Designing a minibinder against RimI from Solitalea

The target is the ribosomal protein S18 acetylase RimI from Solitalea, an enzyme that transfers an acetyl group to a protein's amino terminus.

Target sequence: MLTYKKASLNDIPIIMDLAERSWKVTYKDIISAEQIEYMFNNSYSYDPLKNQMAEQGHTFLIAYEEENPVGFASFSLIGKTTFKLHKLYVVPETQGKGIGRYLVEAVIREVKRLGASILELNVNRYNAKAKAFYDRIGFEVYKEVDIPLGDFFLNDYILRKKL

Starting design, an 88-residue minibinder: MLTEEQAKKLAIKAKDEVYKELSKVGNIPINKLVLLDNGQWKFNLFIVISDDDSDEPPDELLRRKYRIDKDGTVVFIKEDKVPNEPTP

Predicted starting complex, target first:
């Protein structure tokens, strides 16, 4: 049985563990190990997560299978009625069980309740698996962007789903 | 000490005052409120102002910071701008 909850600051250690077990594996064959470590430390260490939740207005959802945390997502307002799905990660041993779709649908419910008309996200152009996943949910390419991040670039599609 | 529900109702009043004060404001969600050790609450409002119907997000959001005292008094602390940038 799948459930989800909105995370509190007390849940940050759970999110850190999930990100290490999911995010790092996701990018292993897509970007360099140096880029992986740089991006992970900037986004998934304790203080960055705390700042995202407490100071940047990000809402985190944690998905559970029974009582076991298996994935997380985060979102925030970015435009008048546009929300952004910033993060979506599921631990590899549970992939193929529909947890990613469960979390996206949870985010859609939450942002619709908040008045969203568009849900936006970034996906690395070389992450074909993630791109296909979002295509199946009904997201469409809006733009291609190259975003500088330190000495690296994020080579992304921006995808949108009209809600 | 106020409950989270009571604090949220007060945050909604602060949101309504923003709508009275500012024009061309998008939706203002009530995000997570934080209970401080001293029994006060704090919350932020994130405000998007735009003259047009463009789907392009602005580069910055307006952030208003508030504190709610134990007696229910809402105190405006400051207003600043925060980057509206993607995270990896």
């Amino acid at each position: 049985m799948l459930t989800y909850k909105k995370a509190s600051l007390n849940d940050i250690p759970i999110i850190m563990d999930l990100a290490e077990r999911s995010w790092k594996v996701t990018y292993k064959d897509i970007i360099s190990a140096e880029q992986i470590e740089y991006m992970f430390n900037n986004s998934y260490s304790y203080d960055p997560l705390k700042n995202q939740m407490a100071e940047q207005g990000h809402t985190f959802l944690i998905a559970y299978e029974e009582e076991n945390p298996v994935g997380f997502a985060s979102f925030s307002l970015i435009g008048k009625t546009t929300f952004k799905l910033h993060k979506l990660y599921v631990v590899p041993e549970t992939q193929g069980k529909g947890i990613g779709r469960y979390l996206v649908e949870a985010v859609i419910r939450e942002v619709k309740r908040l008045g969203a008309s568009i849900l936006e996200l970034n996906v690395n152009r070389y992450n074909a698996k993630a791109k296909a996943f979002y295509d199946r949910i009904g997201f469409e390419v809006y733009k291609e962007v190259d975003i500088p991040l330190g000495d690296f670039f994020l080579n992304d599609y921006i995808l949108r789903k009209k809600l | 000490m106020l409950t989270e529900e009571q604090a949220k109702k007060l945050a909604i009043k602060a949101k309504d005052e923003v709508y009275k004060e500012l024009s061309k404001v998008g939706n203002i969600p009530i995000n997570k409120l934080v209970l401080l050790d001293n029994g006060q609450w704090k919350f932020n409002l994130f405000i998007v102002i735009s003259d047009d119907d463009s789907d392009e997000p602005p580069d910055e959001l307006l952030r208003r910071k508030y504190r709610i005292d134990k007696d229910g008094t809402v105190v405006f602390i400051k207003e600043d701008k925060v980057p509206n940038e993607p995270t990896p």

The target's site spans helices, strands and loops. It includes the stretch from Ala54 to Gly57, the strand and loop from Leu77 to Lys80, and a surface around Met39, Tyr44 and Lys87. All structures and binding outcomes here are computational estimates, and none has been measured. Each variant is compared with the best design so far, initially the starting design, and every edit is made in the binder.

What does S50G do in a binder loop? The predicted effect is strongly negative. Ser50 rests against the target's Lys80 and hydrogen-bonds to it through the backbone, while the glycine variant has no reliable modelled placement. Glycine keeps the backbone groups, so the cost may come from losing the side chain and loosening the loop.

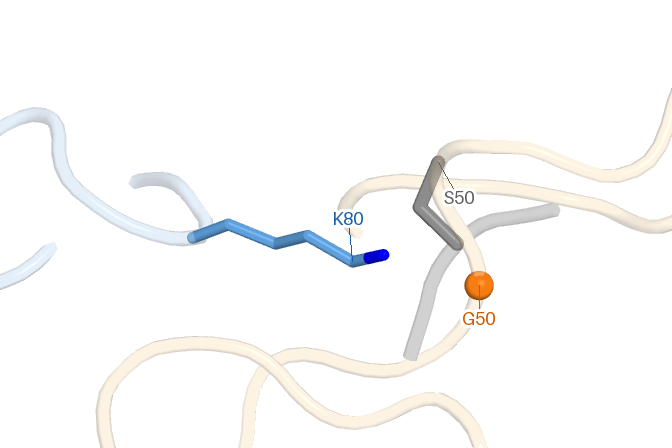
S50G overlaid on the earlier design's pose near target Lys80, with the old side chain gray, the new one orange and target residues blue. Here and below, any dashes link polar atoms that lie close in one sampled model; a bond that most other predictions lack is treated as absent in the text.

How does F46L fare in the binder's second strand? It is predicted to be very damaging. Phe46 lies against the target's Gln56 and Gly57, and with leucine the binding arrangement becomes uncertain. A flat ring can sit close to the backbone that a glycine leaves exposed, which a branched side chain may do poorly.

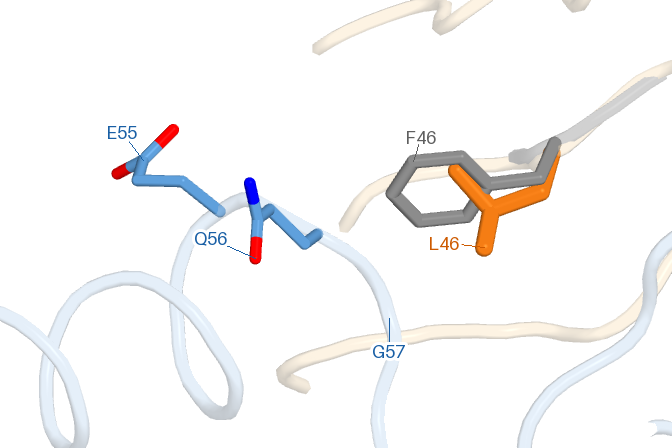
F46L overlaid on the earlier design's pose, with target Glu55, Gln56 and Gly57.

What follows from the loop edit P58N? It is predicted to be tolerated, with little net change. Pro58 only grazes the target's Ile78, whereas asparagine, which has the backbone NH that proline lacks, forms a backbone-to-backbone hydrogen bond with it. Elsewhere, binder Asn31 gains hydrogen bonds to target Lys6 and Thr59, and binder Phe46 settles against target Glu55, but binder Lys42 loses its salt bridge to Glu55. These changes may offset one another, and the edit is not kept.

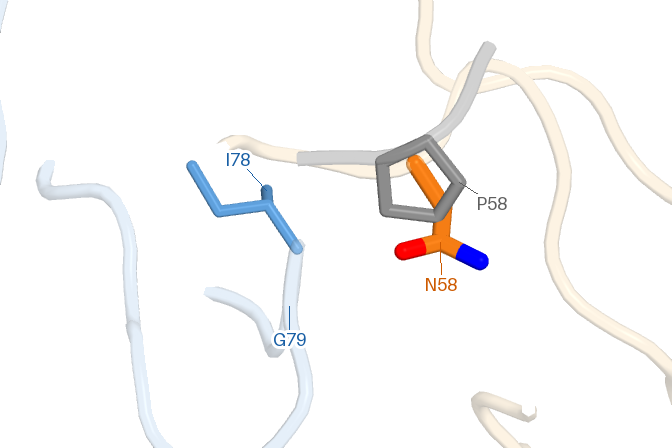
P58N beside target Ile78 and Gly79.

What about F46V, in the second strand? The predicted effect is negative. The ring that covers the target's Gln56 and Gly57 is gone, and no dependable complex emerges. Valine suits a strand but is probably too short to cover the same surface.

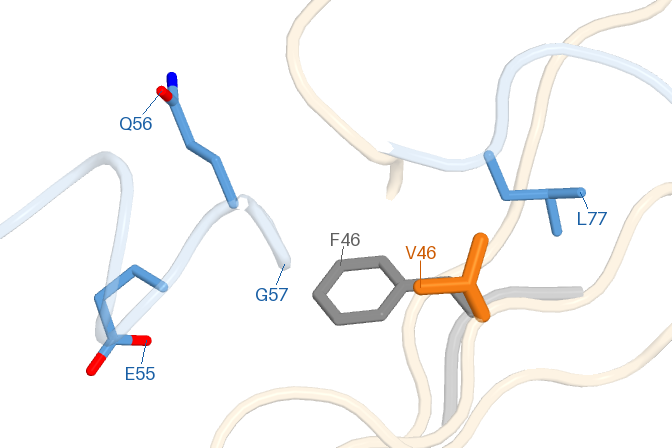
F46V overlaid on the earlier design's pose, with target Glu55, Gln56, Gly57 and Leu77.

How does the binder respond to V48E in a loop? This edit is predicted to be severely damaging. Val48 nestles against the target's Leu77, Gly79 and Lys80, while the glutamate variant cannot be placed with confidence. Although glutamate could in principle pair with the lysine, a longer, charged side chain probably fits badly against leucine and glycine.

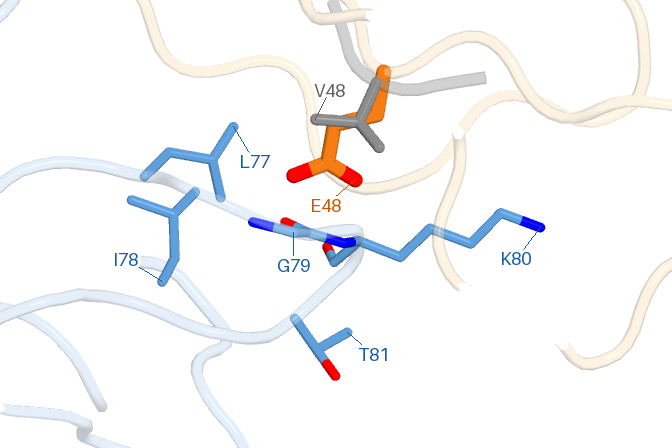
V48E overlaid on the earlier design's pose, with target Leu77 through Thr81.

What is the effect of N31E, also in a loop? It is predicted to be strongly negative. Asn31 makes only glancing contact with the target's Gly57, and that does not explain why the variant's placement becomes uncertain. The hydrogen bonds Asn31 forms in the P58N model suggest that a short, neutral amide may suit this spot.

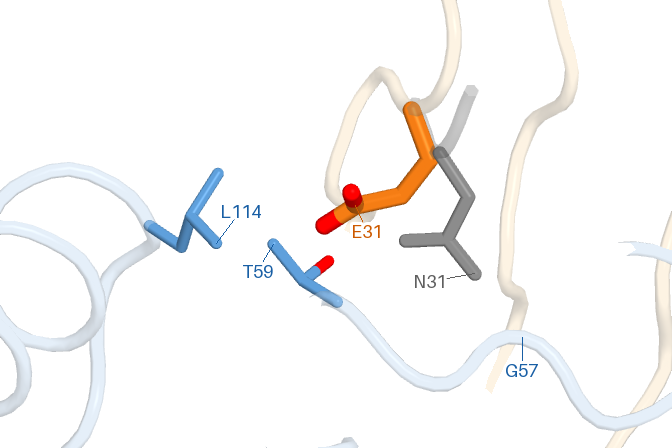
N31E with target Gly57, Thr59 and Leu114.

How does F46M compare in the second strand? It is predicted to be highly damaging, and the complex is left unresolved. Methionine is long and hydrophobic, but its flexible chain seems a poor substitute for a rigid ring against the target's Gln56 and Gly57.

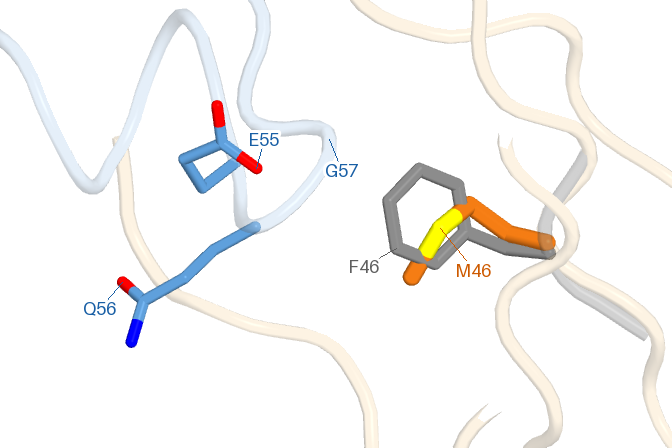
F46M overlaid on the earlier design's pose, with target Glu55, Gln56 and Gly57.

And F46I at the same position? The predicted effect is strongly negative, with no trustworthy arrangement on the target. Isoleucine joins leucine, valine and methionine in falling short of phenylalanine. The surface at target Gln56 and Gly57 thus appears to need aromatic shape as well as hydrophobicity, though the contacts do not explain why valine costs less than the others.

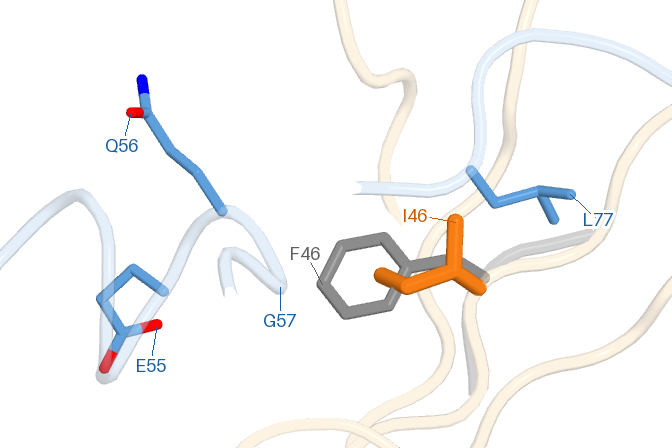
F46I overlaid on the earlier design's pose, with target Glu55, Gln56, Gly57 and Leu77.

What happens with the loop edit V48L? It is predicted to be very damaging. Valine's fit against the target's Leu77, Gly79 and Lys80 gives way to an uncertain placement. Leucine and glutamate differ in polarity, but both reach farther than valine and lack its branch near the backbone, which suggests that size and shape matter here.

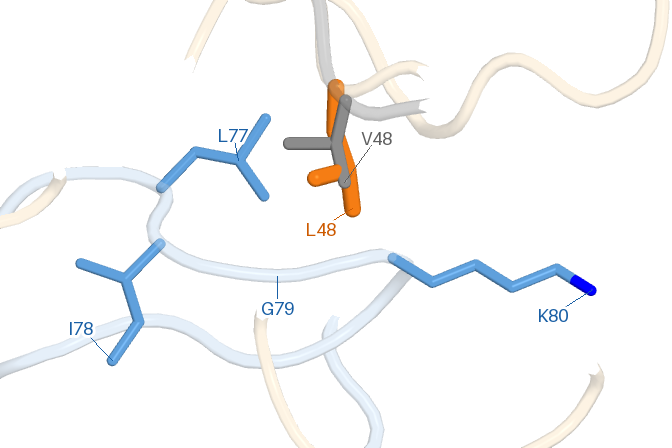
V48L with target Leu77, Ile78, Gly79 and Lys80.

What does D52G do to its loop? The predicted effect is sharply negative, and the variant has no reliable position on the target. Asp52 only brushes the target's Lys80, so direct contact explains little. Glycine may make the loop too mobile or remove a longer-range attraction to the lysine.

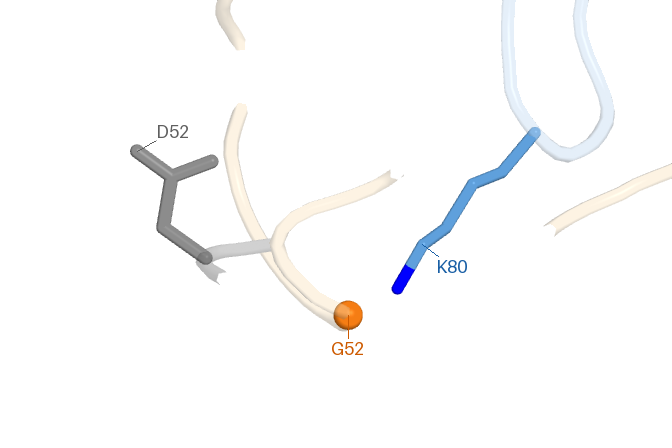
D52G overlaid on the earlier design's pose, with target Lys80.

How does T87N fare in the binder's C-terminal tail? It is predicted to be tolerated, leaving the design about level. Thr87 hydrogen-bonds to the target's Lys87, whereas asparagine just skims the target's Asn42 and Ser43. That bond therefore seems dispensable, but with no gain the threonine stays.

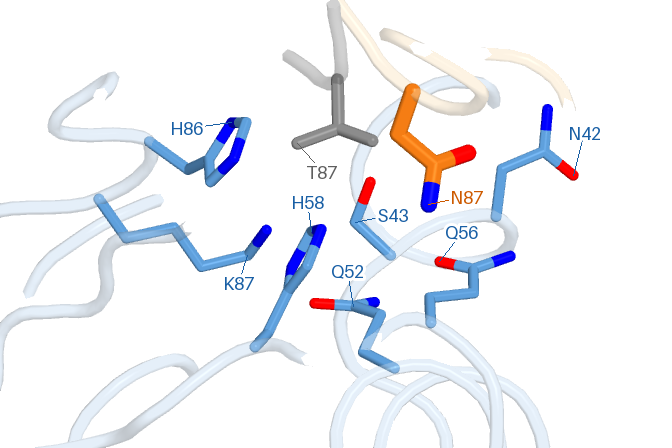
T87N with target residues including Asn42, Ser43, His86 and Lys87.

What comes of S50E in the loop? It is predicted to be damaging, though less so than glycine at this position. Serine's close contact with the target's Lys80 is replaced by an uncertain complex, despite the opposite charges now available. Together, the variants suggest that this loop prefers a small side chain to either a long one or none.

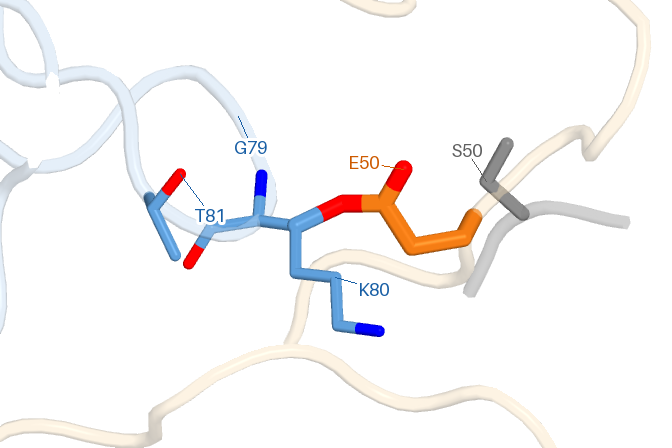
S50E with target Gly79, Lys80 and Thr81.

What does K65Q change in the binder's third strand? The predicted effect is neutral. Lys65 forms a salt bridge with the target's Glu55, and glutamine replaces it with a hydrogen bond. A polar partner appears sufficient, perhaps because binder Arg63 also pairs with Glu55. The edit is not carried forward.

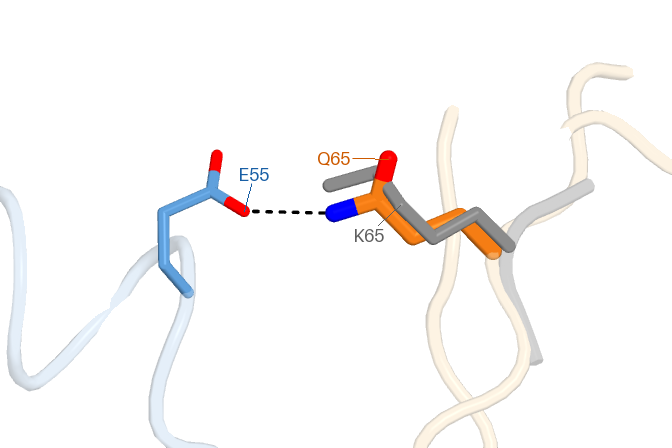
K65Q beside target Glu55.

How does L61F fare in that same strand? It is predicted to be severely damaging. Leu61 lightly touches the target's Leu77 and Ile78, and the phenylalanine variant finds no convincing placement. Such slight contact gives no clear explanation, although a ring could crowd the interface or disturb the binder's own packing.

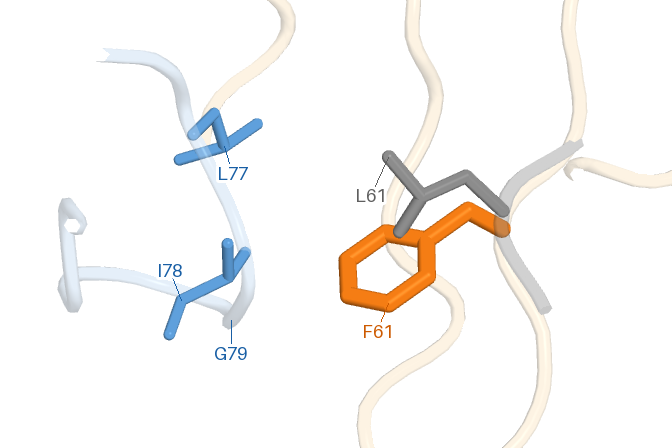
L61F overlaid on the earlier design's pose, with target Leu77, Ile78 and Gly79.

What is the result of N84L in the tail? The predicted effect is strongly negative. Asn84 leans on the target's Ile78 and hydrogen-bonds to its backbone, while the leucine variant's arrangement is uncertain. Leucine is similar in size but has no polar side-chain groups, so the amide may help position the tail.

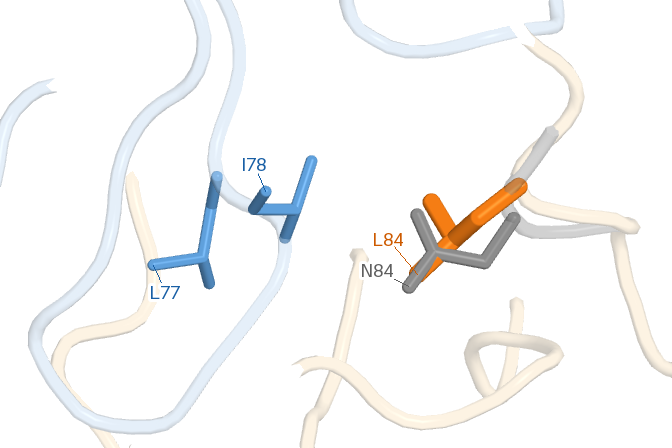
N84L with target Leu77 and Ile78.

What about L61D in the third strand? It is predicted to be highly damaging, with no dependable complex. Aspartate puts a charge where leucine borders the target's nonpolar Leu77 and Ile78, and it is also a poor strand former. Taken with the phenylalanine result, this suggests a need for a medium-sized aliphatic side chain.

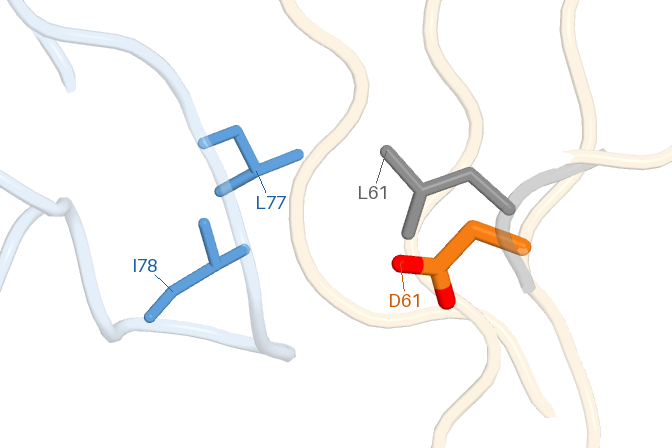
L61D overlaid on the earlier design's pose, with target Leu77 and Ile78.

What does P88F do at the binder's C-terminus? It is predicted to be strongly advantageous, and this variant becomes the best design so far. Pro88 contacts the target's Met39 and makes a backbone hydrogen bond to target Tyr44. Phenylalanine keeps both, extends its packing to target Ser43, Leu149 and Leu154, and adds backbone hydrogen bonds to target Ser43 and Lys87. The larger ring probably fills a mostly hydrophobic recess that proline leaves partly empty.

Farther away, binder Asn31 gains hydrogen bonds to target Lys6 and Thr59 and packs against target Leu114. Binder Lys42 loses its salt bridge to target Glu55, and binder Asn44 its hydrogen bond to the backbone of target Ala54. Similar Asn31 bonds bring no net gain with P58N, so the new terminal contacts are the likelier explanation.

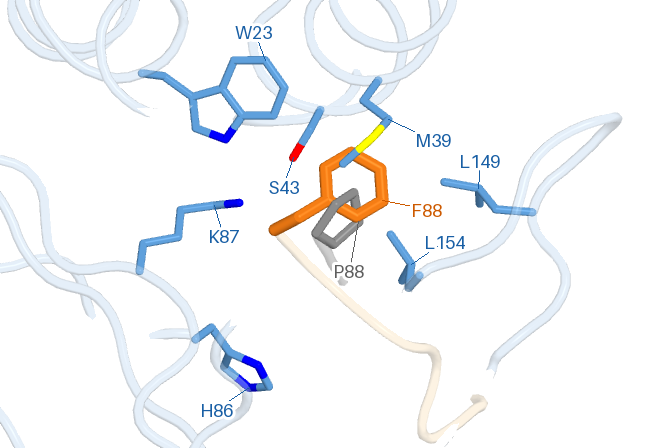
P88F with target residues including Trp23, Met39, Ser43, Lys87, Leu149 and Leu154.

How does the loop edit P58V fare on top of P88F? The predicted effect is positive, and the edit is kept. Proline only grazes the target's Ile78 and Gly79, whereas valine makes a backbone-to-backbone hydrogen bond with Ile78. Binder Asp55 gains a backbone hydrogen bond to target Thr82 but loses a salt bridge with target Arg160, and binder Asn84 loses its bond to the Ile78 backbone.

Asparagine at position 58 makes the same backbone bond without a net gain, so that bond alone may not account for the improvement. Valine's preference for an extended backbone could help, but the two edits are made in different backgrounds and cannot be compared cleanly.

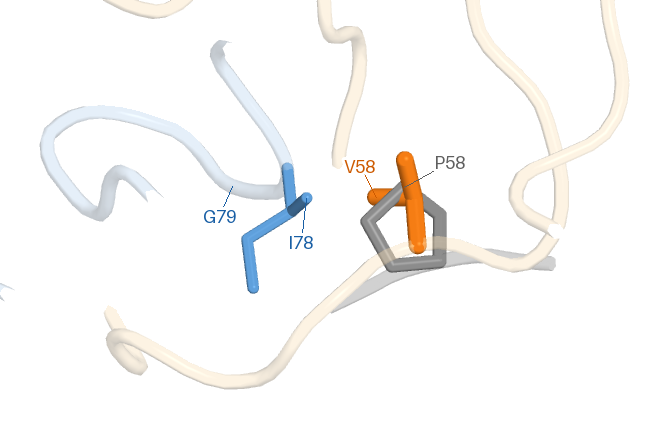
P58V beside target Ile78 and Gly79.

The best design overall carries P58V/P88F. It is predicted to bind far better than the starting design, and its interface is modelled with confidence.

Final sequence: MLTEEQAKKLAIKAKDEVYKELSKVGNIPINKLVLLDNGQWKFNLFIVISDDDSDEPVDELLRRKYRIDKDGTVVFIKEDKVPNEPTF

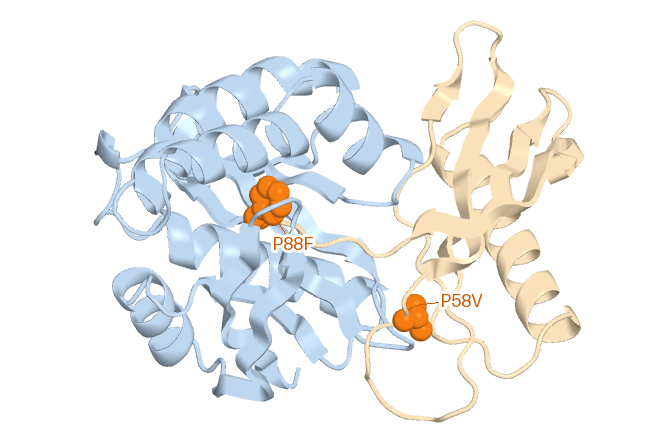
The whole final complex, with the target pale blue, the binder pale orange and the side chains changed by P58V/P88F as orange spheres.

For this target, the predictions favor a large aromatic side chain at binder position 88, against target Met39, Leu149 and Leu154, and phenylalanine at binder position 46, over target Gln56 and Gly57. Along the target's stretch from Leu77 to Lys80, they favor closely fitted binder residues: compact Val48, small Ser50, Asp52, aliphatic Leu61, polar Asn84, and a valine at position 58 whose backbone can pair with target Ile78. Binder Asn31 is preferred as a neutral amide near target Lys6 and Thr59. There is more freedom at binder position 65, where lysine or glutamine serves target Glu55, and at position 87, which accepts threonine or asparagine.

In the binder, the predictions argue against nonaromatic replacements at position 46, longer side chains at 48, glycine at 50 or 52, a ring at 61 and leucine at 84. They also disfavor introducing acidic residues at 31, 48, 50 or 61, even where a target lysine lies nearby.